Target: DUF2442 domain-containing protein, from Bacillota (possibly one domain of it)

Target sequence: MIPRIRDIKTKDDYTLIVFFENDKVKEYNVKKLIKQNKNFEILKDKIIFNMVKVDPGGYGISWNDNIDLSEYELWINGKEIE

Starting nanobody, numbered straight along the chain: QVKLEESGGGLVQAGGSLRLSCAASERTVSTYNMAWFRQAPGAEREFVAVISGTGGSPYYADSVKGRFTISRDNAKVTVYLQMNNLKREDTAVYFCAVIRLGRRPFIVEGVDYWGQGTQVTVSS

In silico complex, binder last:
């Protein structure tokens, strides 16, 4: 079962810090997506990157309607901290 | 418009194996999730397996865990489904699917692009 997202923070070098409702915390770096997915290229702008918010219900995070990541992607491909 | 080309379906004896392939026509979806769904006669289309284009563990429906393996060649934007120890209940049309990273990949409503399907028939 994939947990819902409680909170999201950002840190340097295009890294998301994802806080899940099961108290796990994972890092997810978007540099690969920025390089490989044209929809994510705008995240090169750190002001835009830092605007990310958790979607209502916690099933994803979004920068806008077209640039988002699901709780599935963040859980499966995130790296557990500690 | 992304086109998905499935292959590898056919008739196989129970206990046997098949390998399905699906190639995407555009590299623009190389980072997206690629998944397999299936639809048995008279049933609704159901999730089978998914693998992310960003690397990471595959995810499987409970009914196929341990028997099916999904894998991916990102250079070719191609997903594979190795189906072992096939059972009669696995008989279905198998559909390739592409799902953007913001969508939940195990529900039909999340799918951005569908293939035409390939028939898998498991005989006794």
């Amino acid at each position: 079962m994939i947990p819902r997202i409680r909170d999201i923070k950002t840190k340097d070098d295009y890294t998301l810090i994802v806080f899940f409702e099961n108290d796990k915390v994972k890092e997810y770096n978007v540099k690969k997506l920025i390089k490989q997915n044209k929809n994510f290229e705008i995240l090169k702008d750190k002001i835009i990157f830092n605007m990310v918010k958790v979607d209502p219900g916690g099933y994803g995070i979004s920068w806008n309607d077209n640039i988002d990541l699901s709780e599935y992607e963040l859980w499966i491909n995130g790296k557990e901290i500690e | 418009q992304v086109k998905l080309e499935e292959s590898g379906g056919g008739l196989v004896q129970a206990g046997g194996s098949l390998r399905l392939s699906c190639a995407a026509s555009e590299r623009t979806v190389s980072t997206y999730n690629m998944a397999w769904f299936r639809q048995a006669p008279g049933a609704e289309r159901e999730f089978v397996a998914v693998i992310s284009g960003t690397g990471g563990s595959p995810y499987y429906a409970d009914s196929v865990k341990g028997r099916f393996t999904i894998s991916r060649d990102n250079a070719k934007v191609t997903v594979y489904l190795q189906m072992n120890n096939l059972k009669r209940e696995d008989t279905a049309v198998y559909f390739c699917a592409v799902i953007r990273l913001g969508r939940r990949p195990f529900i039909v409503e999340g799918v951005d692009y569908w293939g035409q399907g390939t028939q898998v028939t498991v005989s006794s």

Everything below is computed, both the structures and the verdicts on binding, which rest on how a model scored each interface; nothing was measured at the bench.

### Step 1: P105I

This substitution was made in the starting design. P105 lies in CDR3, where it packed against the target's Y72. Isoleucine there was predicted to impair binding, a plain loss, so the starting design remained the best design so far.

I105 still packed against Y72, so the direct contact survived. The changes were elsewhere: the binder's N33 picked up Y72, while T31 and T54 let go of the target's L33 and the binder's Y59 lost Y72. The likely reason is that the bulkier, differently shaped side chain unsettled its neighbours, though the contacts don't prove it.

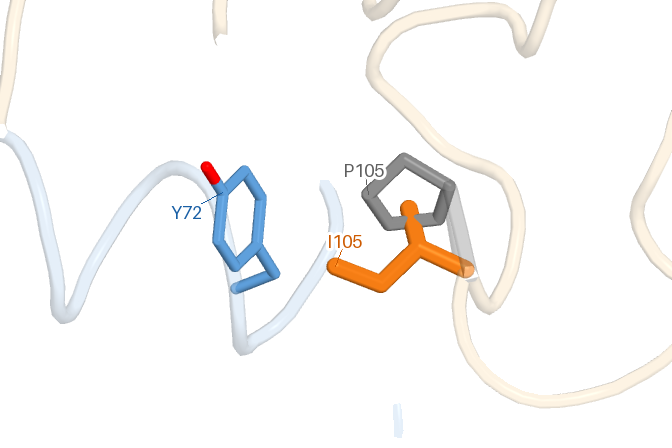
Close-up of P105I with the target's Y72; the old side chain is gray, the new one orange and the target residue blue. Dashes in these pictures mark polar contacts in a single prediction; a bond that most other predictions lack is treated as absent in the text.

### Step 2: T54V with I107Q

Both substitutions went into the starting design. T54, in CDR2, packed against the target's L33 and hydrogen-bonded to its E73 and N77. I107, in CDR3, had no steady contact with the target.

The modelled interface improved plainly, and both substitutions were carried forward. V54 packed against K32 and L33, with no hydrogen bonds of its own, and Q107 still had no steady contact. Nearby, the binder's S57 gained a hydrogen bond to N77, and its Y59 gained packing on I76. Valine is less polar than threonine, which probably suits a place beside a leucine. The pair was never split, so I107Q may have contributed too.

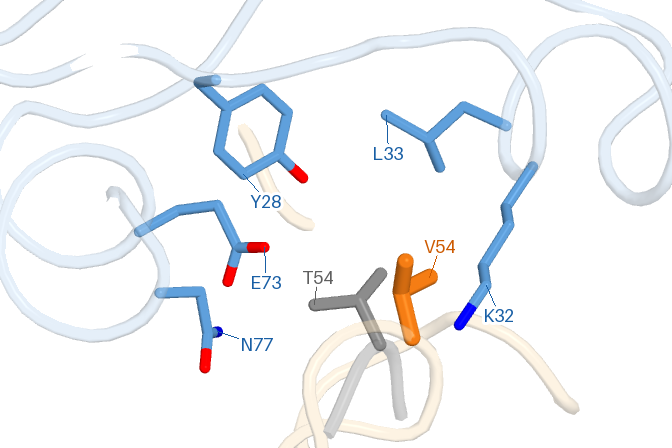
Close-up of T54V with the target's Y28, K32, L33, E73 and N77.

### Step 3: Y59S with F106R

In the best design so far, the binder's Y59 (CDR2) packed against the target's Y72 and I76, and F106 (CDR3) packed against I2 and Y72. Here the first became serine and the second arginine.

The pair was predicted to destabilize the complex severely, and it was dropped. The model could not settle either new side chain against the target, so there are no new contacts to read. A fair inference is that two aromatic rings were lost from a largely nonpolar patch, with a small polar group and a charged one in their place. Which loss mattered more can't be told.

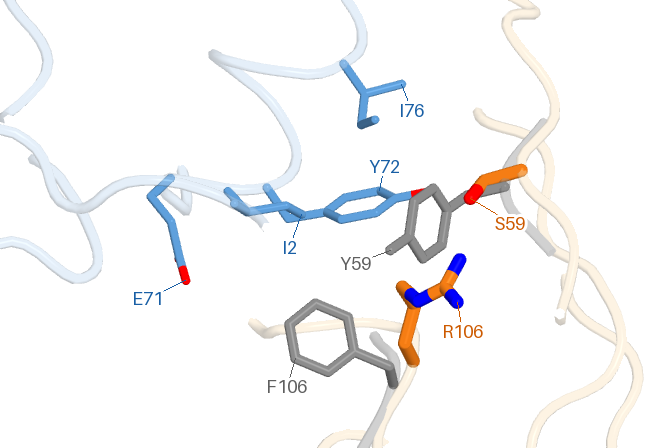
Close-up of Y59S and F106R with the target's I2, E71, Y72 and I76.

### Step 4: T31N with R104S

T31, in CDR1, packed against the target's Q36 and hydrogen-bonded to N37. R104, in CDR3, packed against the target's Y59 and E71 and formed a salt bridge with E71.

With both replaced, the modelled interface deteriorated sharply, and the best design so far stood. Neither N31 nor S104 was placed with any confidence. Serine has no charge with which to answer E71, so the lost salt bridge is a natural suspect. T31N was never tried alone, however, and its share is unknown.

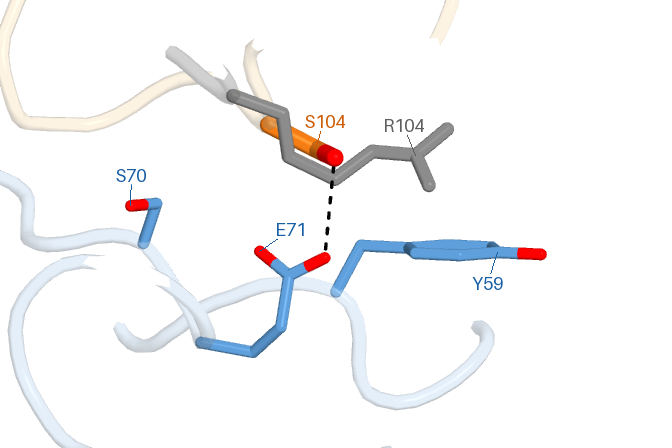
Close-up of R104S with the target's Y59, S70 and E71.

### Step 5: S52N

S52 sits in CDR2. In the best design so far it made only light contact with the target's E73 and N77.

Asparagine was predicted to improve binding, a plain gain, and it was carried forward. N52 formed a hydrogen bond to E73, while the binder's S57 lost its hydrogen bond to N77. The new side chain is longer than serine's and still polar, which probably lets it engage the glutamate more firmly. As this was a single substitution, the predicted gain belongs to it.

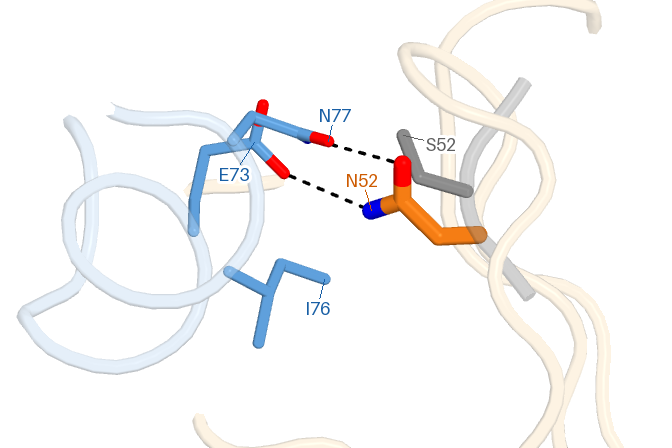
Close-up of S52N with the target's E73, I76 and N77.

### Step 6: S57I

S57, also in CDR2, had been left with only a light touch on the target's I76. Isoleucine put a larger, nonpolar side chain there.

The predicted binding was essentially unchanged, and the substitution was not kept. I57 did pack against I76, a sensible match of one nonpolar side chain with another. On this background, though, the extra contact brought no predicted benefit, and the contacts don't say why.

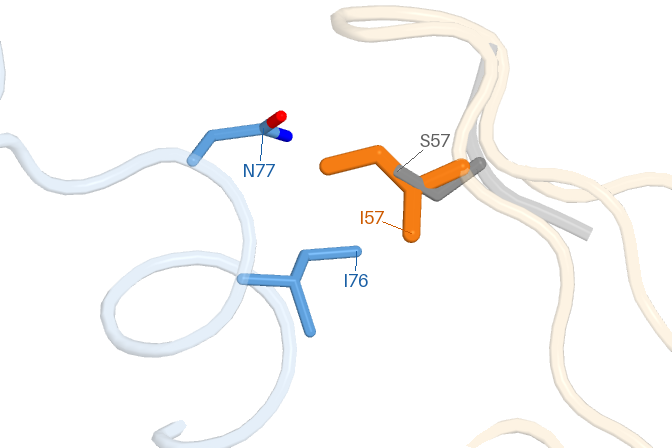
Close-up of S57I with the target's I76 and N77.

### Step 7: N52Q with L101Y

N52 held the hydrogen bond to E73 gained in step 5. L101, in CDR3, packed against the target's L33 and L69, while its backbone hydrogen-bonded to S70.

This pair was predicted to impair binding badly, and the best design so far was unchanged. Neither new side chain had a dependable position. Tyrosine is bulkier than leucine and carries a polar hydroxyl, so it may have fitted poorly between two leucines. Glutamine keeps asparagine's amide on a longer chain, and whether that did harm of its own is not shown.

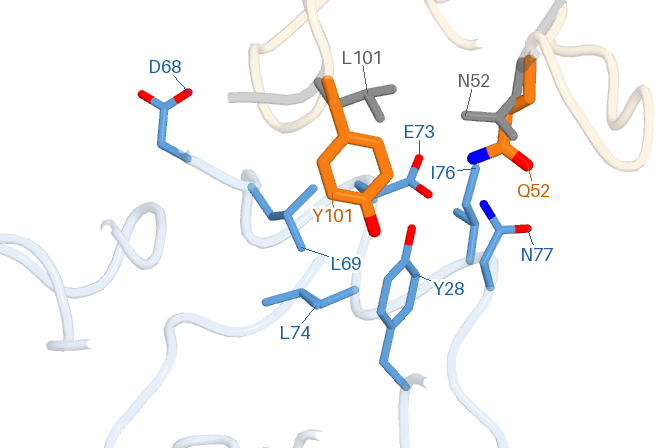
Close-up of L101Y and N52Q, laid onto the earlier design's pose, with the target's Y28, D68, L69, E73, L74, I76 and N77.

### Step 8: T28S

T28 is in CDR1 and had no steady contact with the target. Serine is a slightly smaller residue with the same hydroxyl group.

The modelled interface neither improved nor deteriorated to any meaningful degree, and T28 was retained. S28 had no steady contact either. A mild change at a position away from the working contacts would be expected to matter little.

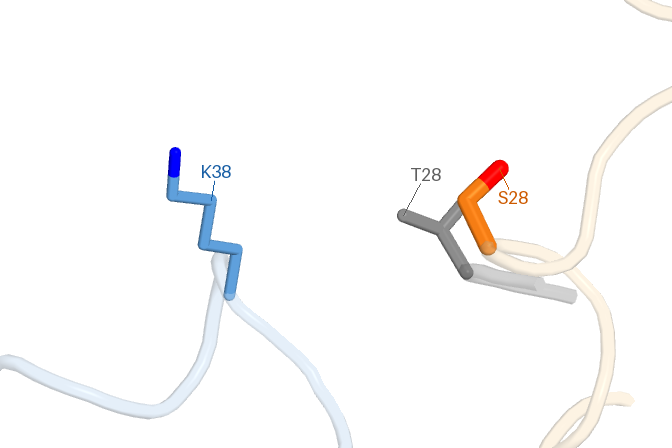
Close-up of T28S with the target's K38.

### Step 9: Y32S with V54E

Y32, in CDR1, lightly touched the target's N37 and N39. V54, the valine from step 2, packed against L33. They became serine and glutamate.

The complex was predicted to be strongly destabilized, and neither substitution was kept. S32 had no steady contact, while E54 now lay against the target's K32. Although glutamate and lysine carry opposite charges, that pairing apparently did not make up for the lost nonpolar contact with L33. The loss of Y32 may also have counted.

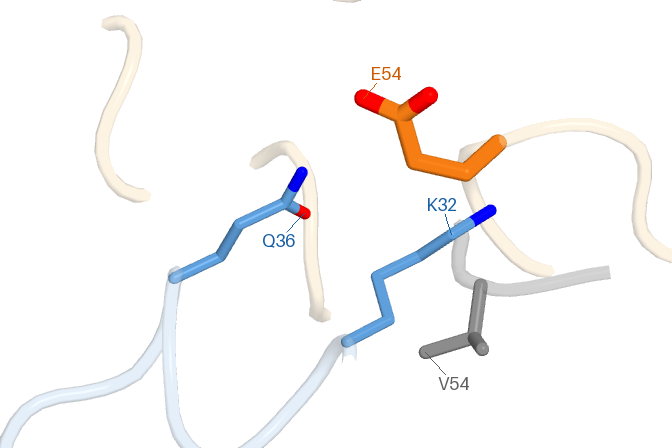
Close-up of V54E, with the old binder laid onto the new pose, and the target's K32 and Q36.

### Step 10: N52V with V54H

Two CDR2 positions changed together. N52 was hydrogen-bonded to E73, and V54 was packed against L33.

The modelled interface deteriorated sharply, leaving the best design so far in place. The model found no reliable position for V52 or H54. The swap put a nonpolar side chain where a polar one had met a glutamate, and a more polar one where valine had met a leucine. Both mismatches plausibly hurt, but the result can't be divided between them.

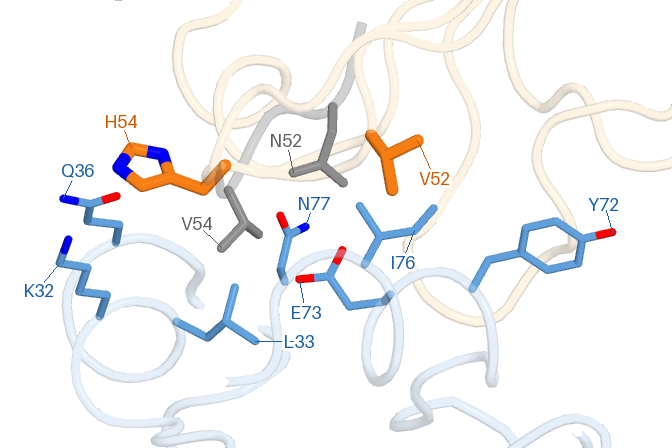
Close-up of N52V and V54H with the target's K32, L33, Q36, Y72, E73, I76 and N77.

### Step 11: G53F with R104H

G53, in CDR2, had no steady contact with the target. R104 still packed against the target's Y59 and E71 and held its salt bridge with E71.

Together, phenylalanine and histidine were predicted to impair binding severely, and both were dropped. Neither was modelled in a trustworthy position. Histidine is shorter than arginine and often uncharged, so it is probably a weaker partner for E71. The large ring at 53 is an equally open suspect, since glycine had no side chain there at all.

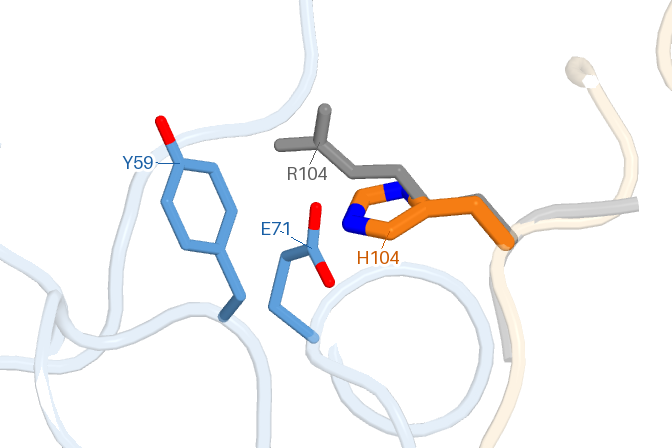
Close-up of R104H with the target's Y59 and E71.

### Step 12: L101K with P105Q

L101 packed against the target's L33 and L69 and hydrogen-bonded to S70 through its backbone. P105 packed against Y72. Lysine and glutamine replaced them.

The predicted effect was a severe destabilization of the complex, and the earlier residues stayed. No dependable contacts were modelled for either newcomer. Lysine would bring a charge to a spot where leucine met two other leucines, which is the likeliest problem. P105Q can't be judged separately.

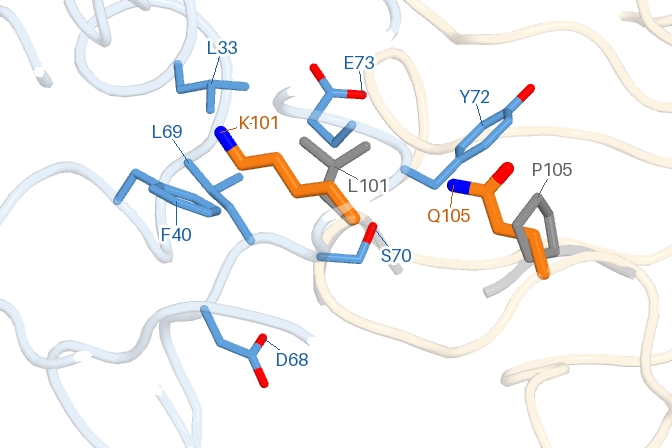
Close-up of L101K and P105Q, laid onto the earlier design's pose, with the target's L33, F40, D68, L69, S70, Y72 and E73.

### Step 13: V54Y with G102R

V54 again started from its packing on L33. G102, in CDR3, lightly touched the target's D68, L69 and S70.

With tyrosine and arginine in these places, the modelled interface was far worse, and the best design so far was kept. Neither side chain settled. Both are much larger than the residues they replaced, so crowding is a reasonable inference. Arginine's charge, opposite to that of nearby D68, did not rescue the pair.

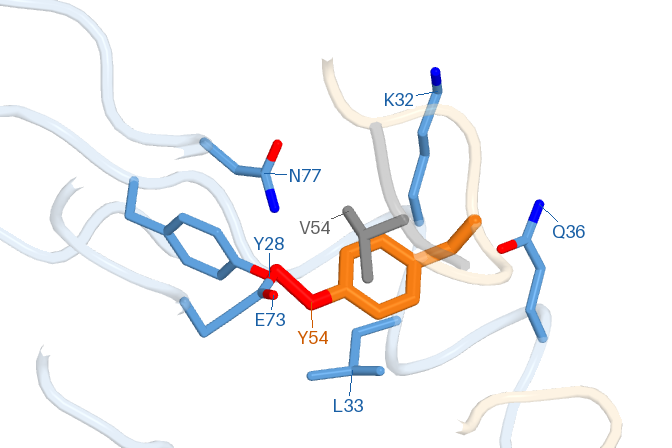
Close-up of V54Y with the target's Y28, K32, L33, Q36, E73 and N77.

### Step 14: G102E with R104K

G102 had the same light contacts with D68, L69 and S70, and R104 the same packing and salt bridge at E71. This time they became glutamate and lysine.

Binding was again predicted to suffer heavily, and the pair was discarded. Neither residue had a confident placement. Lysine keeps arginine's positive charge, so charge alone did not save the design. Glutamate, meanwhile, put a negative charge near D68, which would be expected to repel it. The two effects remain entangled.

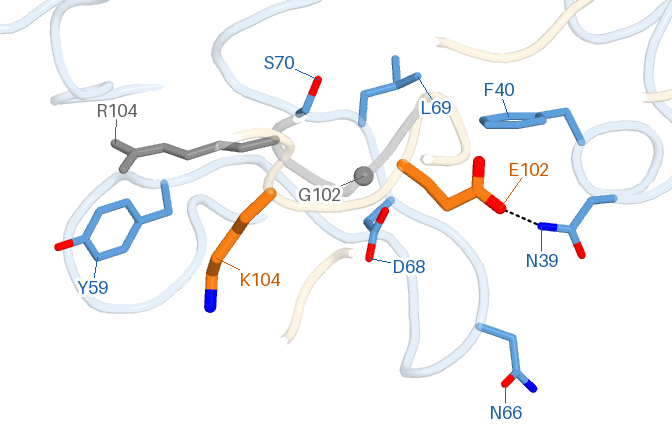
Close-up of G102E and R104K with the target's N39, F40, Y59, N66, D68, L69 and S70.

### Step 15: S57I with F106L

S57I returned, this time with a partner. S57 still only brushed I76, and F106 packed against the target's Y72.

The pair was predicted to stabilize the complex, a plain improvement, and both were carried forward. I57 packed against I76 and made a backbone hydrogen bond to N77, while L106 kept the packing on Y72. Since S57I alone had changed little in step 6, the gain seems to need F106L, either by itself or in combination. Leucine is smaller than phenylalanine but still nonpolar, which may be enough for this spot.

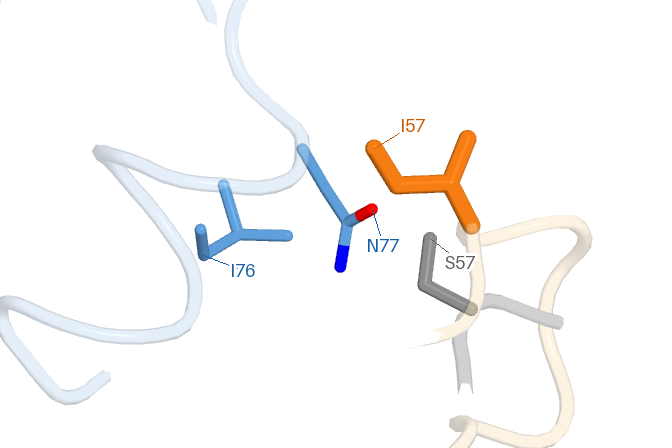
Close-up of S57I with the target's I76 and N77.

### Step 16: R103Y

R103, in CDR3, made a hydrogen bond to the target's S70 through its backbone. Tyrosine was the only change.

The modelled interface deteriorated sharply, and R103 was retained. Y103 had no reliable position. Because the listed contact came from the backbone, it doesn't explain why the side chain should matter so much. The loss of a positive charge is one possible reason.

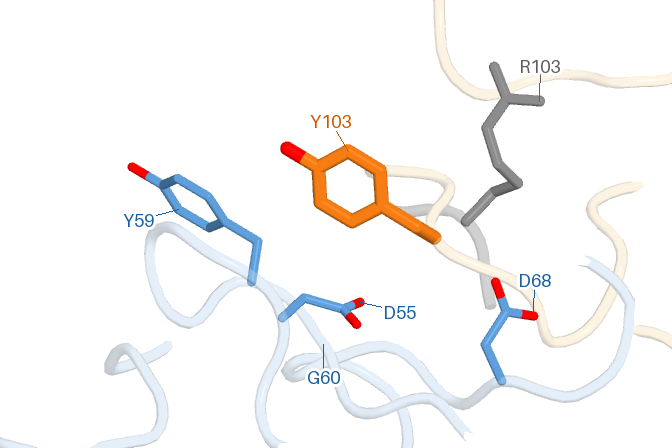
Close-up of R103Y, laid onto the earlier design's pose, with the target's D55, Y59, G60 and D68.

### Step 17: G102P with P105M

G102 touched D68, L69 and S70 lightly, and P105 packed against Y72. One position gained a proline and the other lost one.

This was predicted to impair binding severely, so the best design so far carried on unchanged. Neither replacement was placed with confidence. Proline restricts the backbone far more than glycine does, which may have disturbed the loop. P105M could have added to the damage.

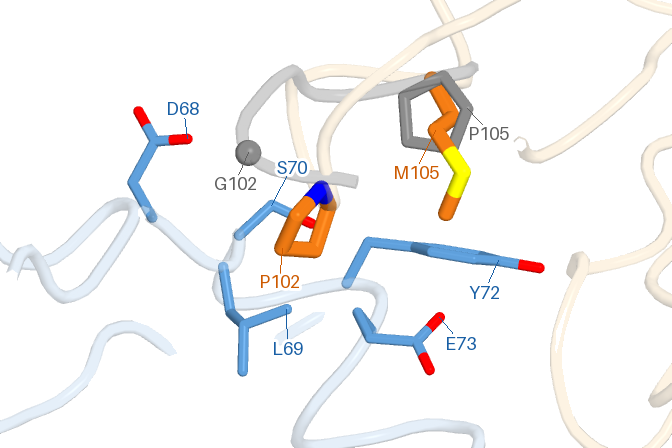
Close-up of G102P and P105M, laid onto the earlier design's pose, with the target's D68, L69, S70, Y72 and E73.

### Step 18: S30N with R103K

S30, in CDR1, lightly touched the target's Q36. R103 again offered its backbone hydrogen bond to S70.

The pair was predicted to weaken binding, plainly but not drastically, and was not kept. K103 preserved the bond to S70, while N30 had no steady contact. Y32 gained a hydrogen bond to N39, N52 one to N77, and V54 a backbone one to K32. In exchange, V50 lost Y72, V54 lost L33, and I57 lost its backbone bond to N77. The new polar contacts probably did not repay the lost nonpolar packing.

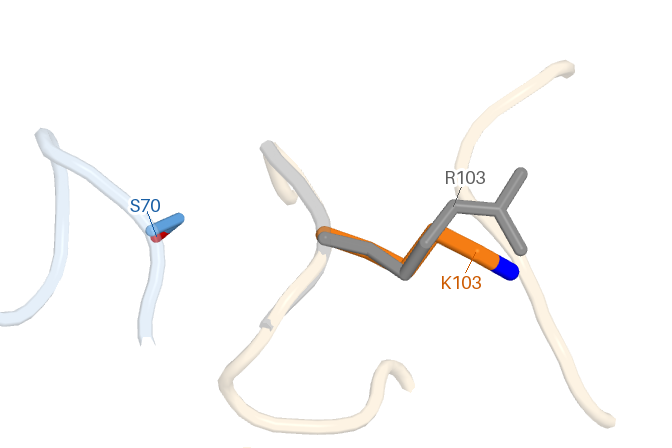
Close-up of R103K with the target's S70.

### The final design

The best design overall was the one from step 15. It carries S52N, T54V, S57I, F106L and I107Q, and its predicted binding is far better than the starting nanobody's, with a confidently modelled interface.

Final sequence: QVKLEESGGGLVQAGGSLRLSCAASERTVSTYNMAWFRQAPGAEREFVAVINGVGGIPYYADSVKGRFTISRDNAKVTVYLQMNNLKREDTAVYFCAVIRLGRRPLQVEGVDYWGQGTQVTVSS

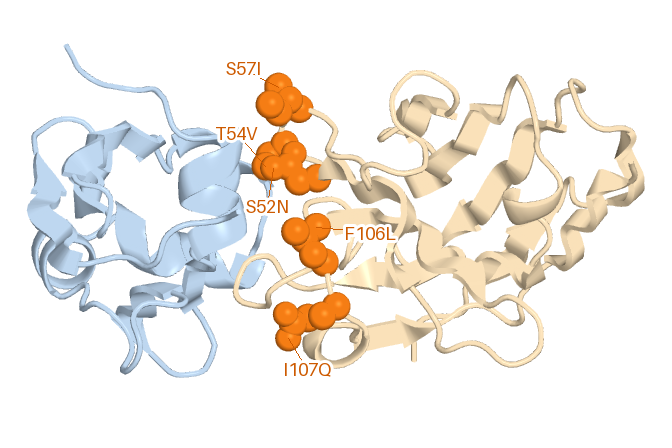
The whole final complex, with the target in pale blue, the binder in pale orange and the side chains that differ from the start as orange spheres.

### What this target wants from a binder

The predictions favor a nonpolar core with a few well-placed polar contacts. L101 is central, packing on the target's L33 and L69 while its backbone bonds to S70. Tyrosine and lysine there each came with a large predicted loss, though always beside another substitution. At 54, the small nonpolar valine fits L33 best so far; glutamate, histidine and tyrosine all appeared in pairs that fared badly.

Around the target's Y72 and I76, the predictions favor nonpolar or aromatic side chains: the binder's Y59, P105, a leucine at 106 and, in that company, isoleucine at 57. Proline is the safest choice at 105, since isoleucine alone was worse. Arginine at 106 is best avoided, although it was tested only together with Y59S.

Polar contacts pay where they have a definite partner. N52 reaches E73, and its gain was isolated. Arginine at 104 faces the target's Y59 and E71, and serine, histidine and lysine all featured in failed pairs, so a positive charge may be necessary without being sufficient. R103 is also worth keeping: tyrosine alone was much worse, and lysine came with a smaller loss in a pair.

Glycine at 102 looks hard to replace, as arginine, glutamate and proline all coincided with large predicted losses, none of them isolated. Position 28 appears tolerant of a mild change. Overall, the predictions advise against putting charge or bulk into the leucine contacts, and against trading nonpolar packing for scattered hydrogen bonds.